# Fitting a nanobody to a helical face of kinesin light chain

A surface that mixes charged and nonpolar groups poses a difficult chemical problem. A binder gains from covering the nonpolar parts, but every charge it buries along the way loses water and needs a partner in exchange. The target here, a kinesin light chain from Pleosporomycetidae, presented such a surface, with arginines, a lysine and aspartates around a helical patch of tyrosine, threonine, leucine and alanine.

Target sequence: MHRQTLATREKVLGKEHPDTLTSVYCLAYLLADRHRYDESAALYKRACAGYRTVLGNDHPTTRACREHYTKMLASREQDPASLPPKIP

Starting nanobody: QVQLVESGGGLVQVGGSLRLSCVVSGSIADGNVMGWYRQAPGKRREMVADIFDDGGTNYAGSVKGRFTISRDNAKKTSYLQMNNVKPEDTGVYYCRLYSRRSYWGQGTQVTVSS

The predicted pose of the binder on its target:
Amino acid sequence: MHRQTLATREKVLGKEHPDTLTSVYCLAYLLADRHRYDESAALYKRACAGYRTVLGNDHPTTRACREHYTKMLASREQDPASLPPKIP
Amino acid sequence: QVQLVESGGGLVQVGGSLRLSCVVSGSIADGNVMGWYRQAPGKRREMVADIFDDGGTNYAGSVKGRFTISRDNAKKTSYLQMNNVKPEDTGVYYCRLYSRRSYWGQGTQVTVSS
């Protein structure tokens, strides 16, 4: 559902539209909740960058996005299954 | 192996300026945050500033408007520009990298003198 909504909003509204960014943000949150941290990180980076550009660094929405991004990063750090394979 | 090396600490007069640098060796994962923390004698280590891989920043209220964090992704380096320093800014400054793990530098001493 959320990937379909994102694809539709990208085509109709554009990649930087606030509603498109909200879809990116929501998908990032759901992927993190399902322990898909690397996919989540890419989307949070996009959402946070988009919100910062459109609304500004200190806007409450941008700050909330960064806060959720930080929480996801902390969860990834604490999850042993999310660590990269050992590299000799 | 990821390692963080701080530099730029030292003695600075009240109202003066100092610039700290932190160089990261090793790979940095997508989805990362570089940060600076500090610890004064007898106090807990506290966040000073964070800069995200998208360029967004957060600051502790006590330093906002006086300190600026920046990063150079090509050099894998973060910077903390400290302006209008106060005696309360004295302490050991640690850089931190949130990547797939949390990494810390060894710390660099900043001493603000009147």

Every structure and effect reported here rests on computational prediction rather than measurement. Numbering is sequential along each chain and follows no antibody convention.

At the start, the binder's CDR2 loop lay against target Lys45, Arg52, Arg66 and Tyr69, while CDR1 and CDR3 reached target Arg76. Each variant was made by replacing binder residues in the parent sequence, meaning the best design up to that point.

## 1. Gly55Gln/Asn58Trp

The predicted effect of Gly55Gln/Asn58Trp on affinity was strongly detrimental. Binder Asn58 had hydrogen-bonded to target Arg66, and binder Gly55 had grazed target Arg52. The variant could not be placed reliably on the target. Tryptophan may have cost that bond, or glutamine may have strained a loop that relied on glycine's flexibility.

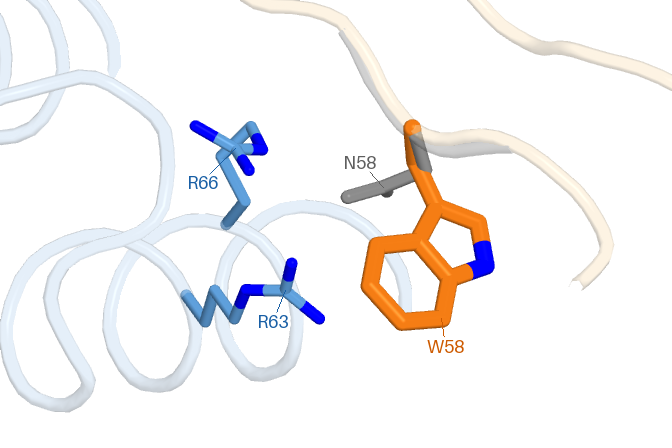
Asn58Trp overlaid on the parent pose near target Arg63 and Arg66, with the old side chain gray, the new one orange and target residues blue. In every panel, a dashed line is a polar contact in that particular model; a bond that most other predictions lack is treated as absent in the text.

## 2. Thr57Gln/Arg100Val

The binding prediction for Thr57Gln/Arg100Val was a loss. Binder Thr57 had hydrogen-bonded to target Asn57 and Arg66, while binder Arg100 had formed a salt bridge with target Asp38. No dependable complex emerged. Valine cannot make that bridge, although the longer side chain at position 57 could also have been responsible.

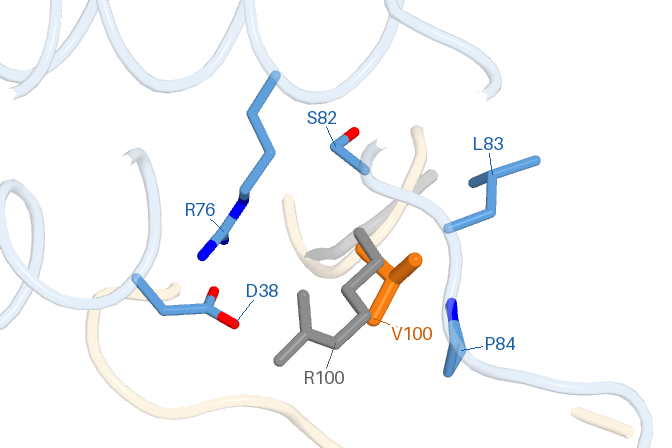
Arg100Val overlaid on the parent pose near target Asp38, Arg76 and Pro84.

## 3. Tyr98Asp/Arg100Leu

With Tyr98Asp/Arg100Leu, the binder was predicted to hold the target far less firmly. Binder Tyr98 had only brushed target Glu77, and the new contacts were uncertain. Leucine could not keep the bridge to target Asp38, and the new aspartate may have been repelled by that nearby glutamate.

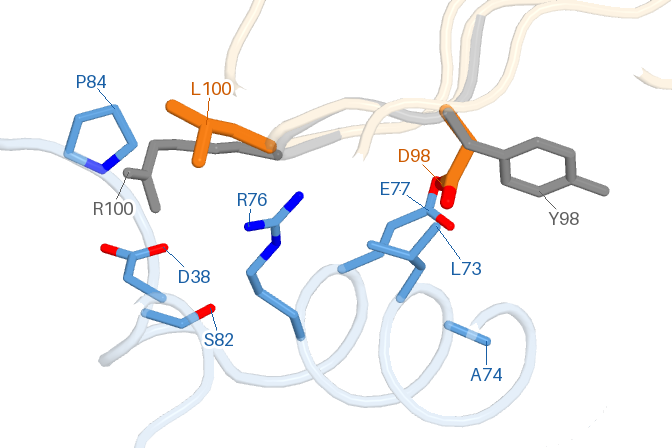
Tyr98Asp/Arg100Leu overlaid on the parent pose near target Asp38, Leu73 and Glu77.

## 4. Asp30Arg/Asp54Asn/Ser99Asp/Arg100Leu

The Asp30Arg/Asp54Asn/Ser99Asp/Arg100Leu variant was expected to bind much less avidly than the parent sequence. It removed the charges behind two salt bridges, binder Asp54 to target Arg52 and binder Arg100 to target Asp38. It also altered two residues with backbone hydrogen bonds to target Arg76. With four replacements and no trustworthy pose, the cause remained open.

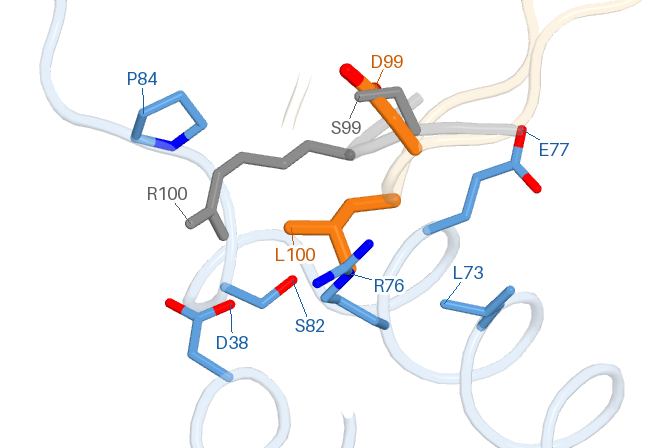
Ser99Asp/Arg100Leu overlaid on the parent pose near target Asp38 and Arg76.

## 5. Gly31Arg/Asp53Arg

With Gly31Arg/Asp53Arg in place, predicted binding was far worse. Binder Gly31 had made a backbone hydrogen bond to target Arg76, and binder Asp53 had rested against target Lys45 while bonding to target Tyr69. The variant's position was unresolved, but repulsion is a reasonable inference when two arginines arrive near basic residues.

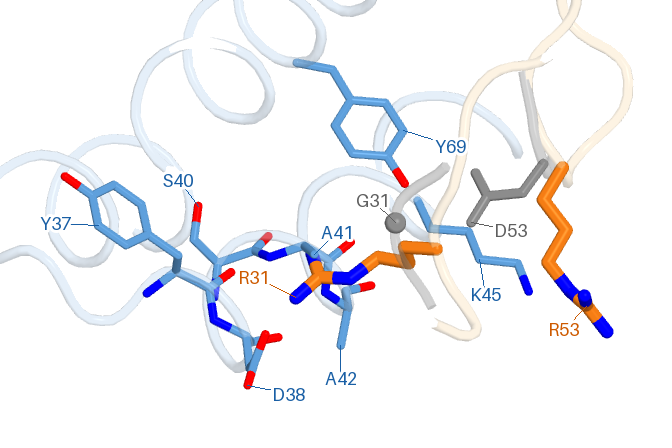
Gly31Arg/Asp53Arg overlaid on the parent pose near target Asp38, Lys45 and Tyr69.

## 6. Gly31Asn/Asn32Ser/Gly56Tyr/Ser99Asp

The computed effect of Gly31Asn/Asn32Ser/Gly56Tyr/Ser99Asp on affinity was severely detrimental. Binder Gly31 and Ser99 had made backbone bonds to target Arg76, and binder Asn32 had skimmed target Tyr69 and Leu73. Binder Gly56 had sat close to target Arg52, Asn57 and Arg66, where a tyrosine ring may not have fitted. No reliable structure was available to check this.

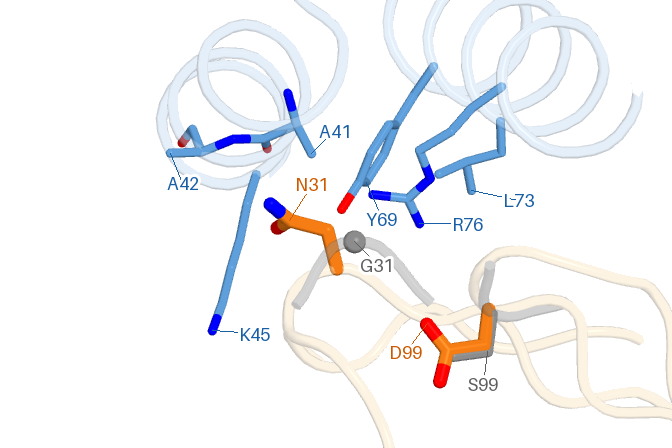
Gly31Asn/Ser99Asp overlaid on the parent pose near target Lys45, Leu73 and Arg76.

## 7. Gly31Leu/Tyr98Phe

For Gly31Leu/Tyr98Phe, the prediction was a gain in binding. Where binder Tyr98 had merely brushed target Glu77, phenylalanine settled against target Thr70 and Leu73. Binder residue 31 gave up its backbone bond to target Arg76 and kept no stable contact. Elsewhere, binder Asn32 gained a hydrogen bond to target Tyr69, and binder Asn58 gained one to the backbone of target Arg63.

Removing the hydroxyl may have made the ring easier to bury on this largely nonpolar patch, though neither replacement was tested alone. Both were carried forward in the new parent sequence.

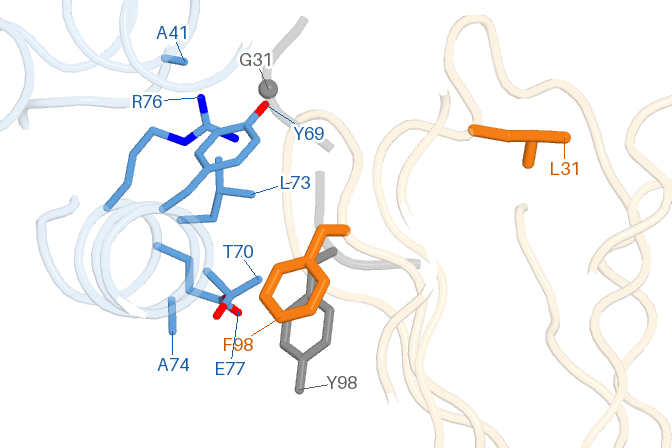
Gly31Leu/Tyr98Phe with target Thr70, Leu73, Arg76 and Glu77.

## 8. Gly56Ser/Arg101Ser

With Gly56Ser/Arg101Ser, the modelled binder held the target much less firmly. Binder Ser56 hydrogen-bonded to target Arg52 and leaned on target Arg66, while replacing binder Arg101 removed a like charge near target Lys86. However, binder Thr57 lost its bonds to target Asn57, and binder Asp54 left target Ala49. Even a small side chain may therefore have disturbed its CDR2 neighbours.

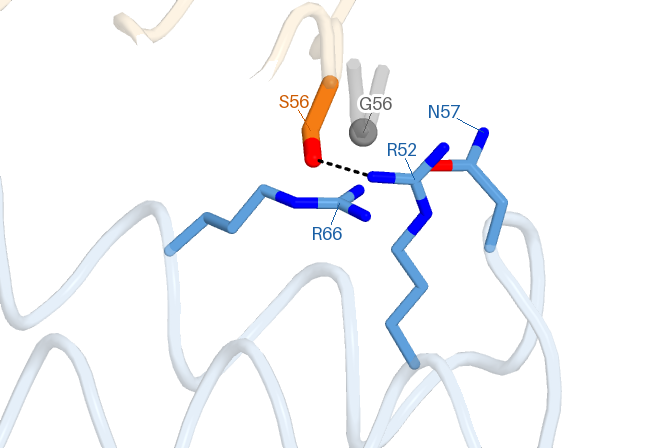
Gly56Ser with target Arg52, Asn57 and Arg66.

## 9. Asp54Gly/Gly55Asn

The Asp54Gly/Gly55Asn variant was predicted to bind far less avidly than the parent sequence. Binder Asp54 had touched target Ala49 and made a backbone bond to target Arg52. Glycine bonded instead to target Asn57, which the new asparagine only grazed. Binder Asp53 lost a salt bridge to target Lys45, and binder Thr57 lost its bonds to target Asn57, suggesting a poorly seated loop.

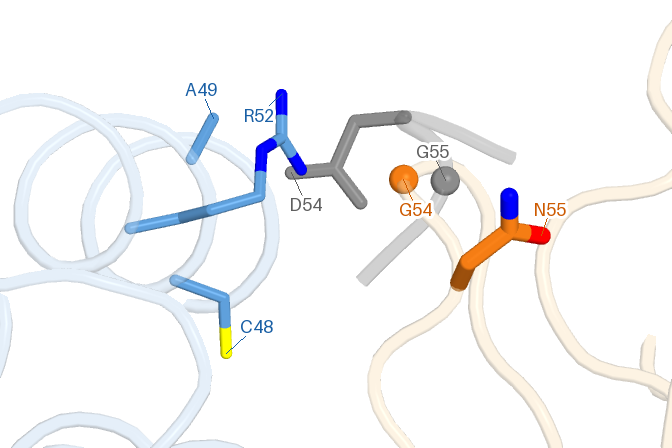
Asp54Gly/Gly55Asn with target Cys48, Ala49 and Arg52.

## 10. Gly55Ser/Gly56Asn/Thr57Val/Tyr59Asn

With Gly55Ser/Gly56Asn/Thr57Val/Tyr59Asn in place, much worse binding was expected. Of these binder residues, only Thr57 had made substantial contacts, bonding to target Asn57 and Arg66. The variant found no convincing pose. Valine lacks threonine's hydroxyl, and losing both glycines may have changed the turn that positioned it.

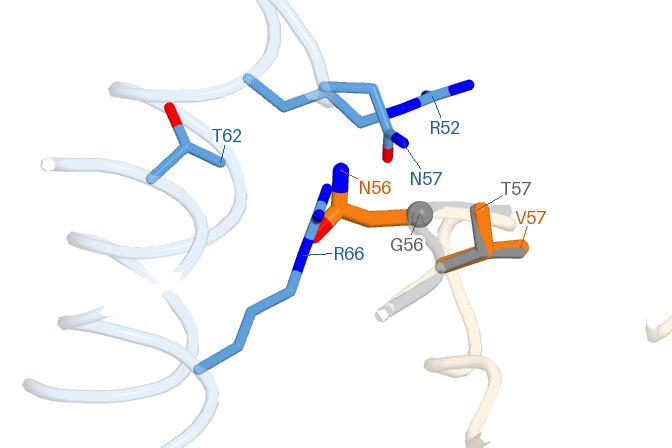
Gly56Asn/Thr57Val overlaid on the parent pose near target Arg52, Asn57 and Arg66.

## 11. Val33Ala/Asp50Asn

The predicted effect of Val33Ala/Asp50Asn on affinity was beneficial. Alanine gave up valine's faint contacts with target Tyr69, Thr70 and Leu73, while binder residue 50 just reached target Thr70 both before and after. Binder Asn32 switched its hydrogen bond from target Tyr69 to target Lys45, binder Ser102 met target Ala74, and binder Lys64 no longer lay near the like charge of target Arg63.

The replaced residues' own contacts did not explain the gain, which may have been indirect. Both replacements entered the parent sequence.

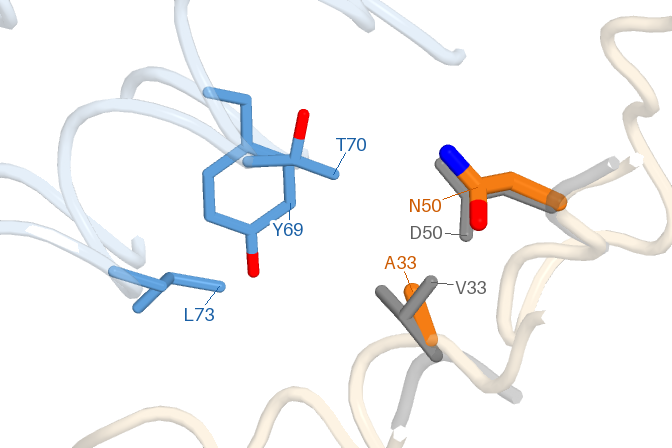
Val33Ala/Asp50Asn with target Tyr69, Thr70 and Leu73.

## 12. Asn32Gln/Arg96Ile

The binding prediction for Asn32Gln/Arg96Ile was a large loss. Glutamine dropped the hydrogen bond to target Lys45, isoleucine rested on target Ala74, and the binder shifted. Binder Asp54 gained salt bridges to target Arg52 and Arg66, but binder Phe52 left target Tyr69 and binder Asp53 lost its bridge to target Lys45. The new ion pairs apparently did not compensate for the altered fit.

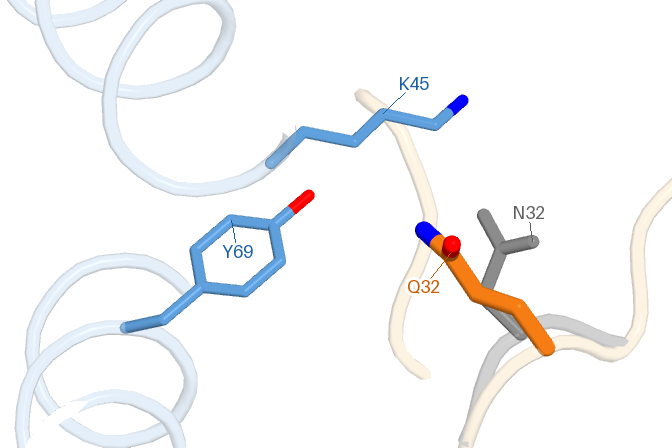
Asn32Gln near target Lys45 and Tyr69, with the parent binder overlaid on the new pose.

## 13. Phe98Tyr/Arg100Val

With Phe98Tyr/Arg100Val, the binder was computed to hold the target less firmly. Tyrosine still covered target Thr70 and Leu73, and valine kept the backbone bond to target Arg76, so the contacts offered no explanation. Burying a hydroxyl or removing a positive charge could have contributed.

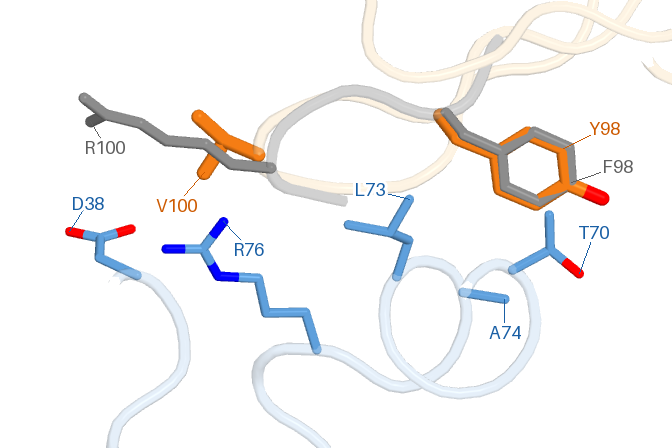
Phe98Tyr/Arg100Val with target Asp38, Thr70, Leu73 and Arg76.

## 14. Ala33Val/Asn58Asp/Phe98Leu/Ser102Ile

The Ala33Val/Asn58Asp/Phe98Leu/Ser102Ile variant was expected to bind more avidly than the parent sequence. Binder Asn58 had hydrogen-bonded to target Arg66 and the backbone of target Arg63. Aspartate, similar in size but negatively charged, formed salt bridges with both. Leucine kept the packing against target Thr70 and Leu73, isoleucine offered target Ala74 a more hydrophobic partner, and the restored valine grazed target Leu73.

The pose shifted, and binder Asn32 returned to target Tyr69 while binder Asp53 lost its bridge to target Lys45. Charge pairing is an attractive explanation for the gain, but no replacement was isolated. All four were carried forward.

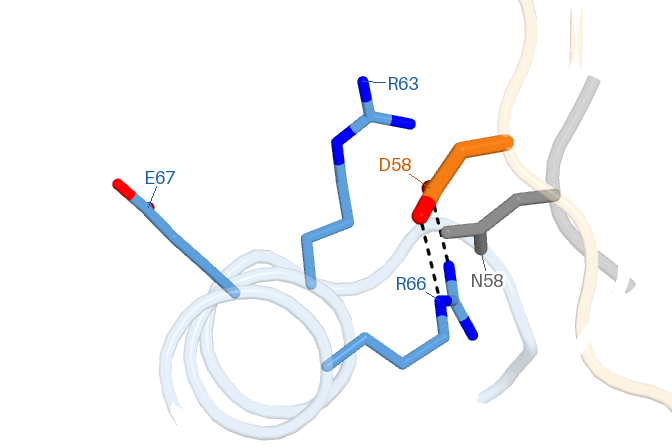
Asn58Asp with target Arg63, Arg66 and Glu67.

## 15. Ser99Pro/Arg101Met

With Ser99Pro/Arg101Met in place, modelled binding was far worse. Proline made a backbone bond to target Arg76, and methionine extended arginine's contact with target Gln78 to target Asp79. Although binder Asn32 and Asp53 regained polar contacts with target Lys45, both lost their hydrogen bonds to target Tyr69. A stiffer CDR3 may have gained peripheral contacts at the expense of central ones.

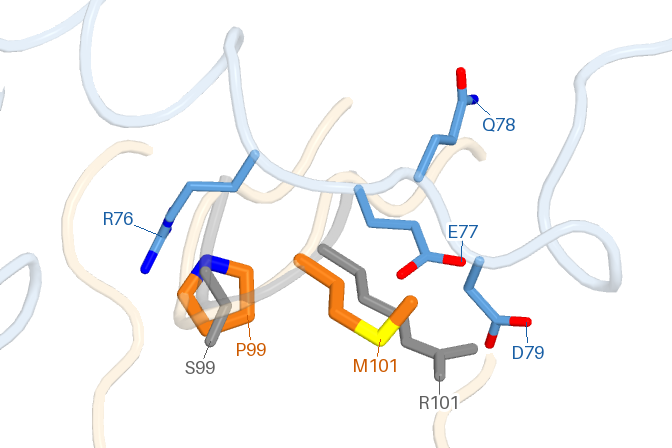
Ser99Pro/Arg101Met with target Arg76, Gln78 and Asp79.

## 16. Asp53Asn/Gly56Arg

The expected effect of Asp53Asn/Gly56Arg on affinity was strongly detrimental. Binder Asp53 had lain against target Lys45 and bonded to target Tyr69, while binder Gly56 had skirted target Arg52 and Arg66. The new geometry was uncertain, but removing an acid and adding a bulky cation probably suited this basic region poorly.

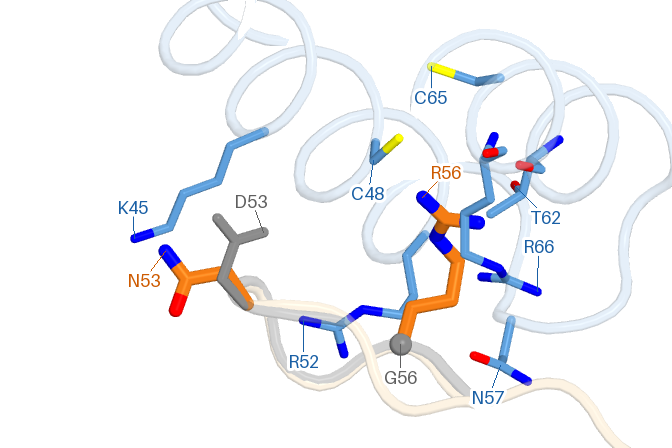
Asp53Asn/Gly56Arg overlaid on the parent pose near target Lys45, Arg52 and Arg66.

## 17. Asp53Ala/Thr57Gly

For Asp53Ala/Thr57Gly, the prediction was a large loss of binding. Glycine preserved the backbone bonds to target Asn57 and Arg66, but alanine kept none of aspartate's contacts with target Lys45 and Tyr69. Binder Asp30 paired with that lysine instead, while binder Asn32 lost its bond to the tyrosine. The contacts pointed toward position 53, although glycine may also have loosened the loop.

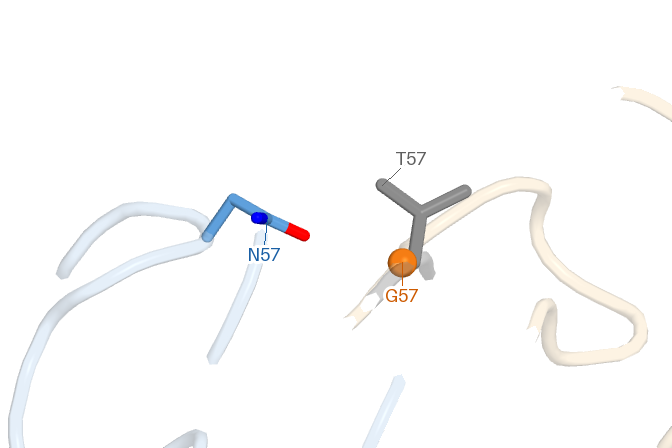
Thr57Gly with target Asn57.

## 18. Val33Ile/Phe52Leu

With Val33Ile/Phe52Leu, the binder was predicted to hold the target less firmly. Isoleucine expanded valine's light touch into packing against target Tyr69, Thr70 and Leu73. Leucine retained contact with target Arg66 and Tyr69 and added target Cys48, which binder Asp54 no longer reached. The flat aromatic ring may have fitted better, or isoleucine may have crowded its neighbours.

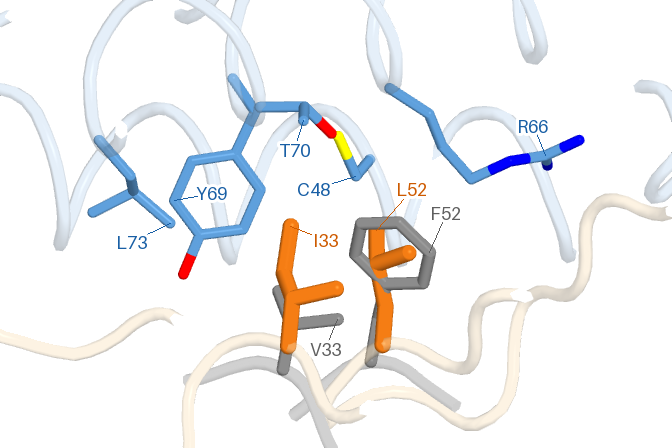
Val33Ile/Phe52Leu with target Cys48, Arg66, Tyr69 and Leu73.

## What the target wants from a binder

Variant 14 was the best design overall and was predicted to bind far better than the start, with a confidently modelled interface. Its net replacements were Gly31Leu/Asp50Asn/Asn58Asp/Tyr98Leu/Ser102Ile.

Final sequence: QVQLVESGGGLVQVGGSLRLSCVVSGSIADLNVMGWYRQAPGKRREMVANIFDDGGTDYAGSVKGRFTISRDNAKKTSYLQMNNVKPEDTGVYYCRLLSRRIYWGQGTQVTVSS

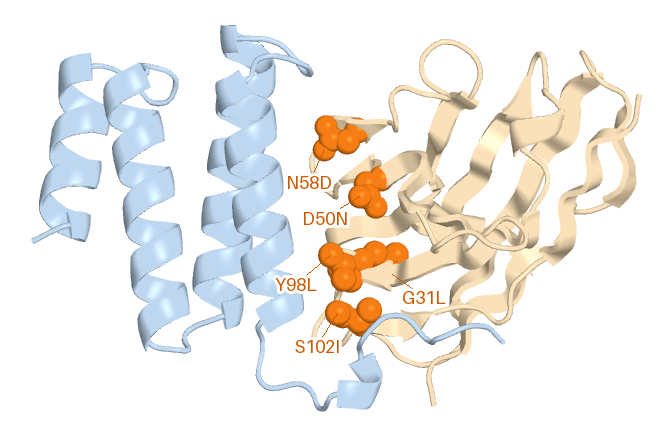
The final complex, with the target pale blue, the binder pale orange and side chains that differ from the start as orange spheres.

Because replacements always came in groups, preferences at single positions remain inferences. The predictions favored an acidic CDR2 facing the target's basic residues: binder Asp53 beside target Lys45 and bonded to target Tyr69, binder Asp54 paired with target Arg52, and binder Asp58 bridging target Arg63 and Arg66. Around these, the aromatic binder Phe52 covered target Arg66 and Tyr69, while binder Asn32 and Thr57 supplied hydrogen bonds.

In CDR3, the predictions favored nonpolar side chains at binder positions 98 and 102, against target Thr70, Leu73 and Ala74. Positive residues suited places with an acidic partner, as with binder Arg100 at target Asp38 and binder Lys64 at the target's own Asp58.

The predictions disfavored variants that added arginine to CDR2, removed the acids at binder positions 53 or 54, put side chains on binder Gly55 or Gly56, or replaced binder Ser99 or Arg100. They favored preserving the fit of CDR2 over adding contacts that disturbed it.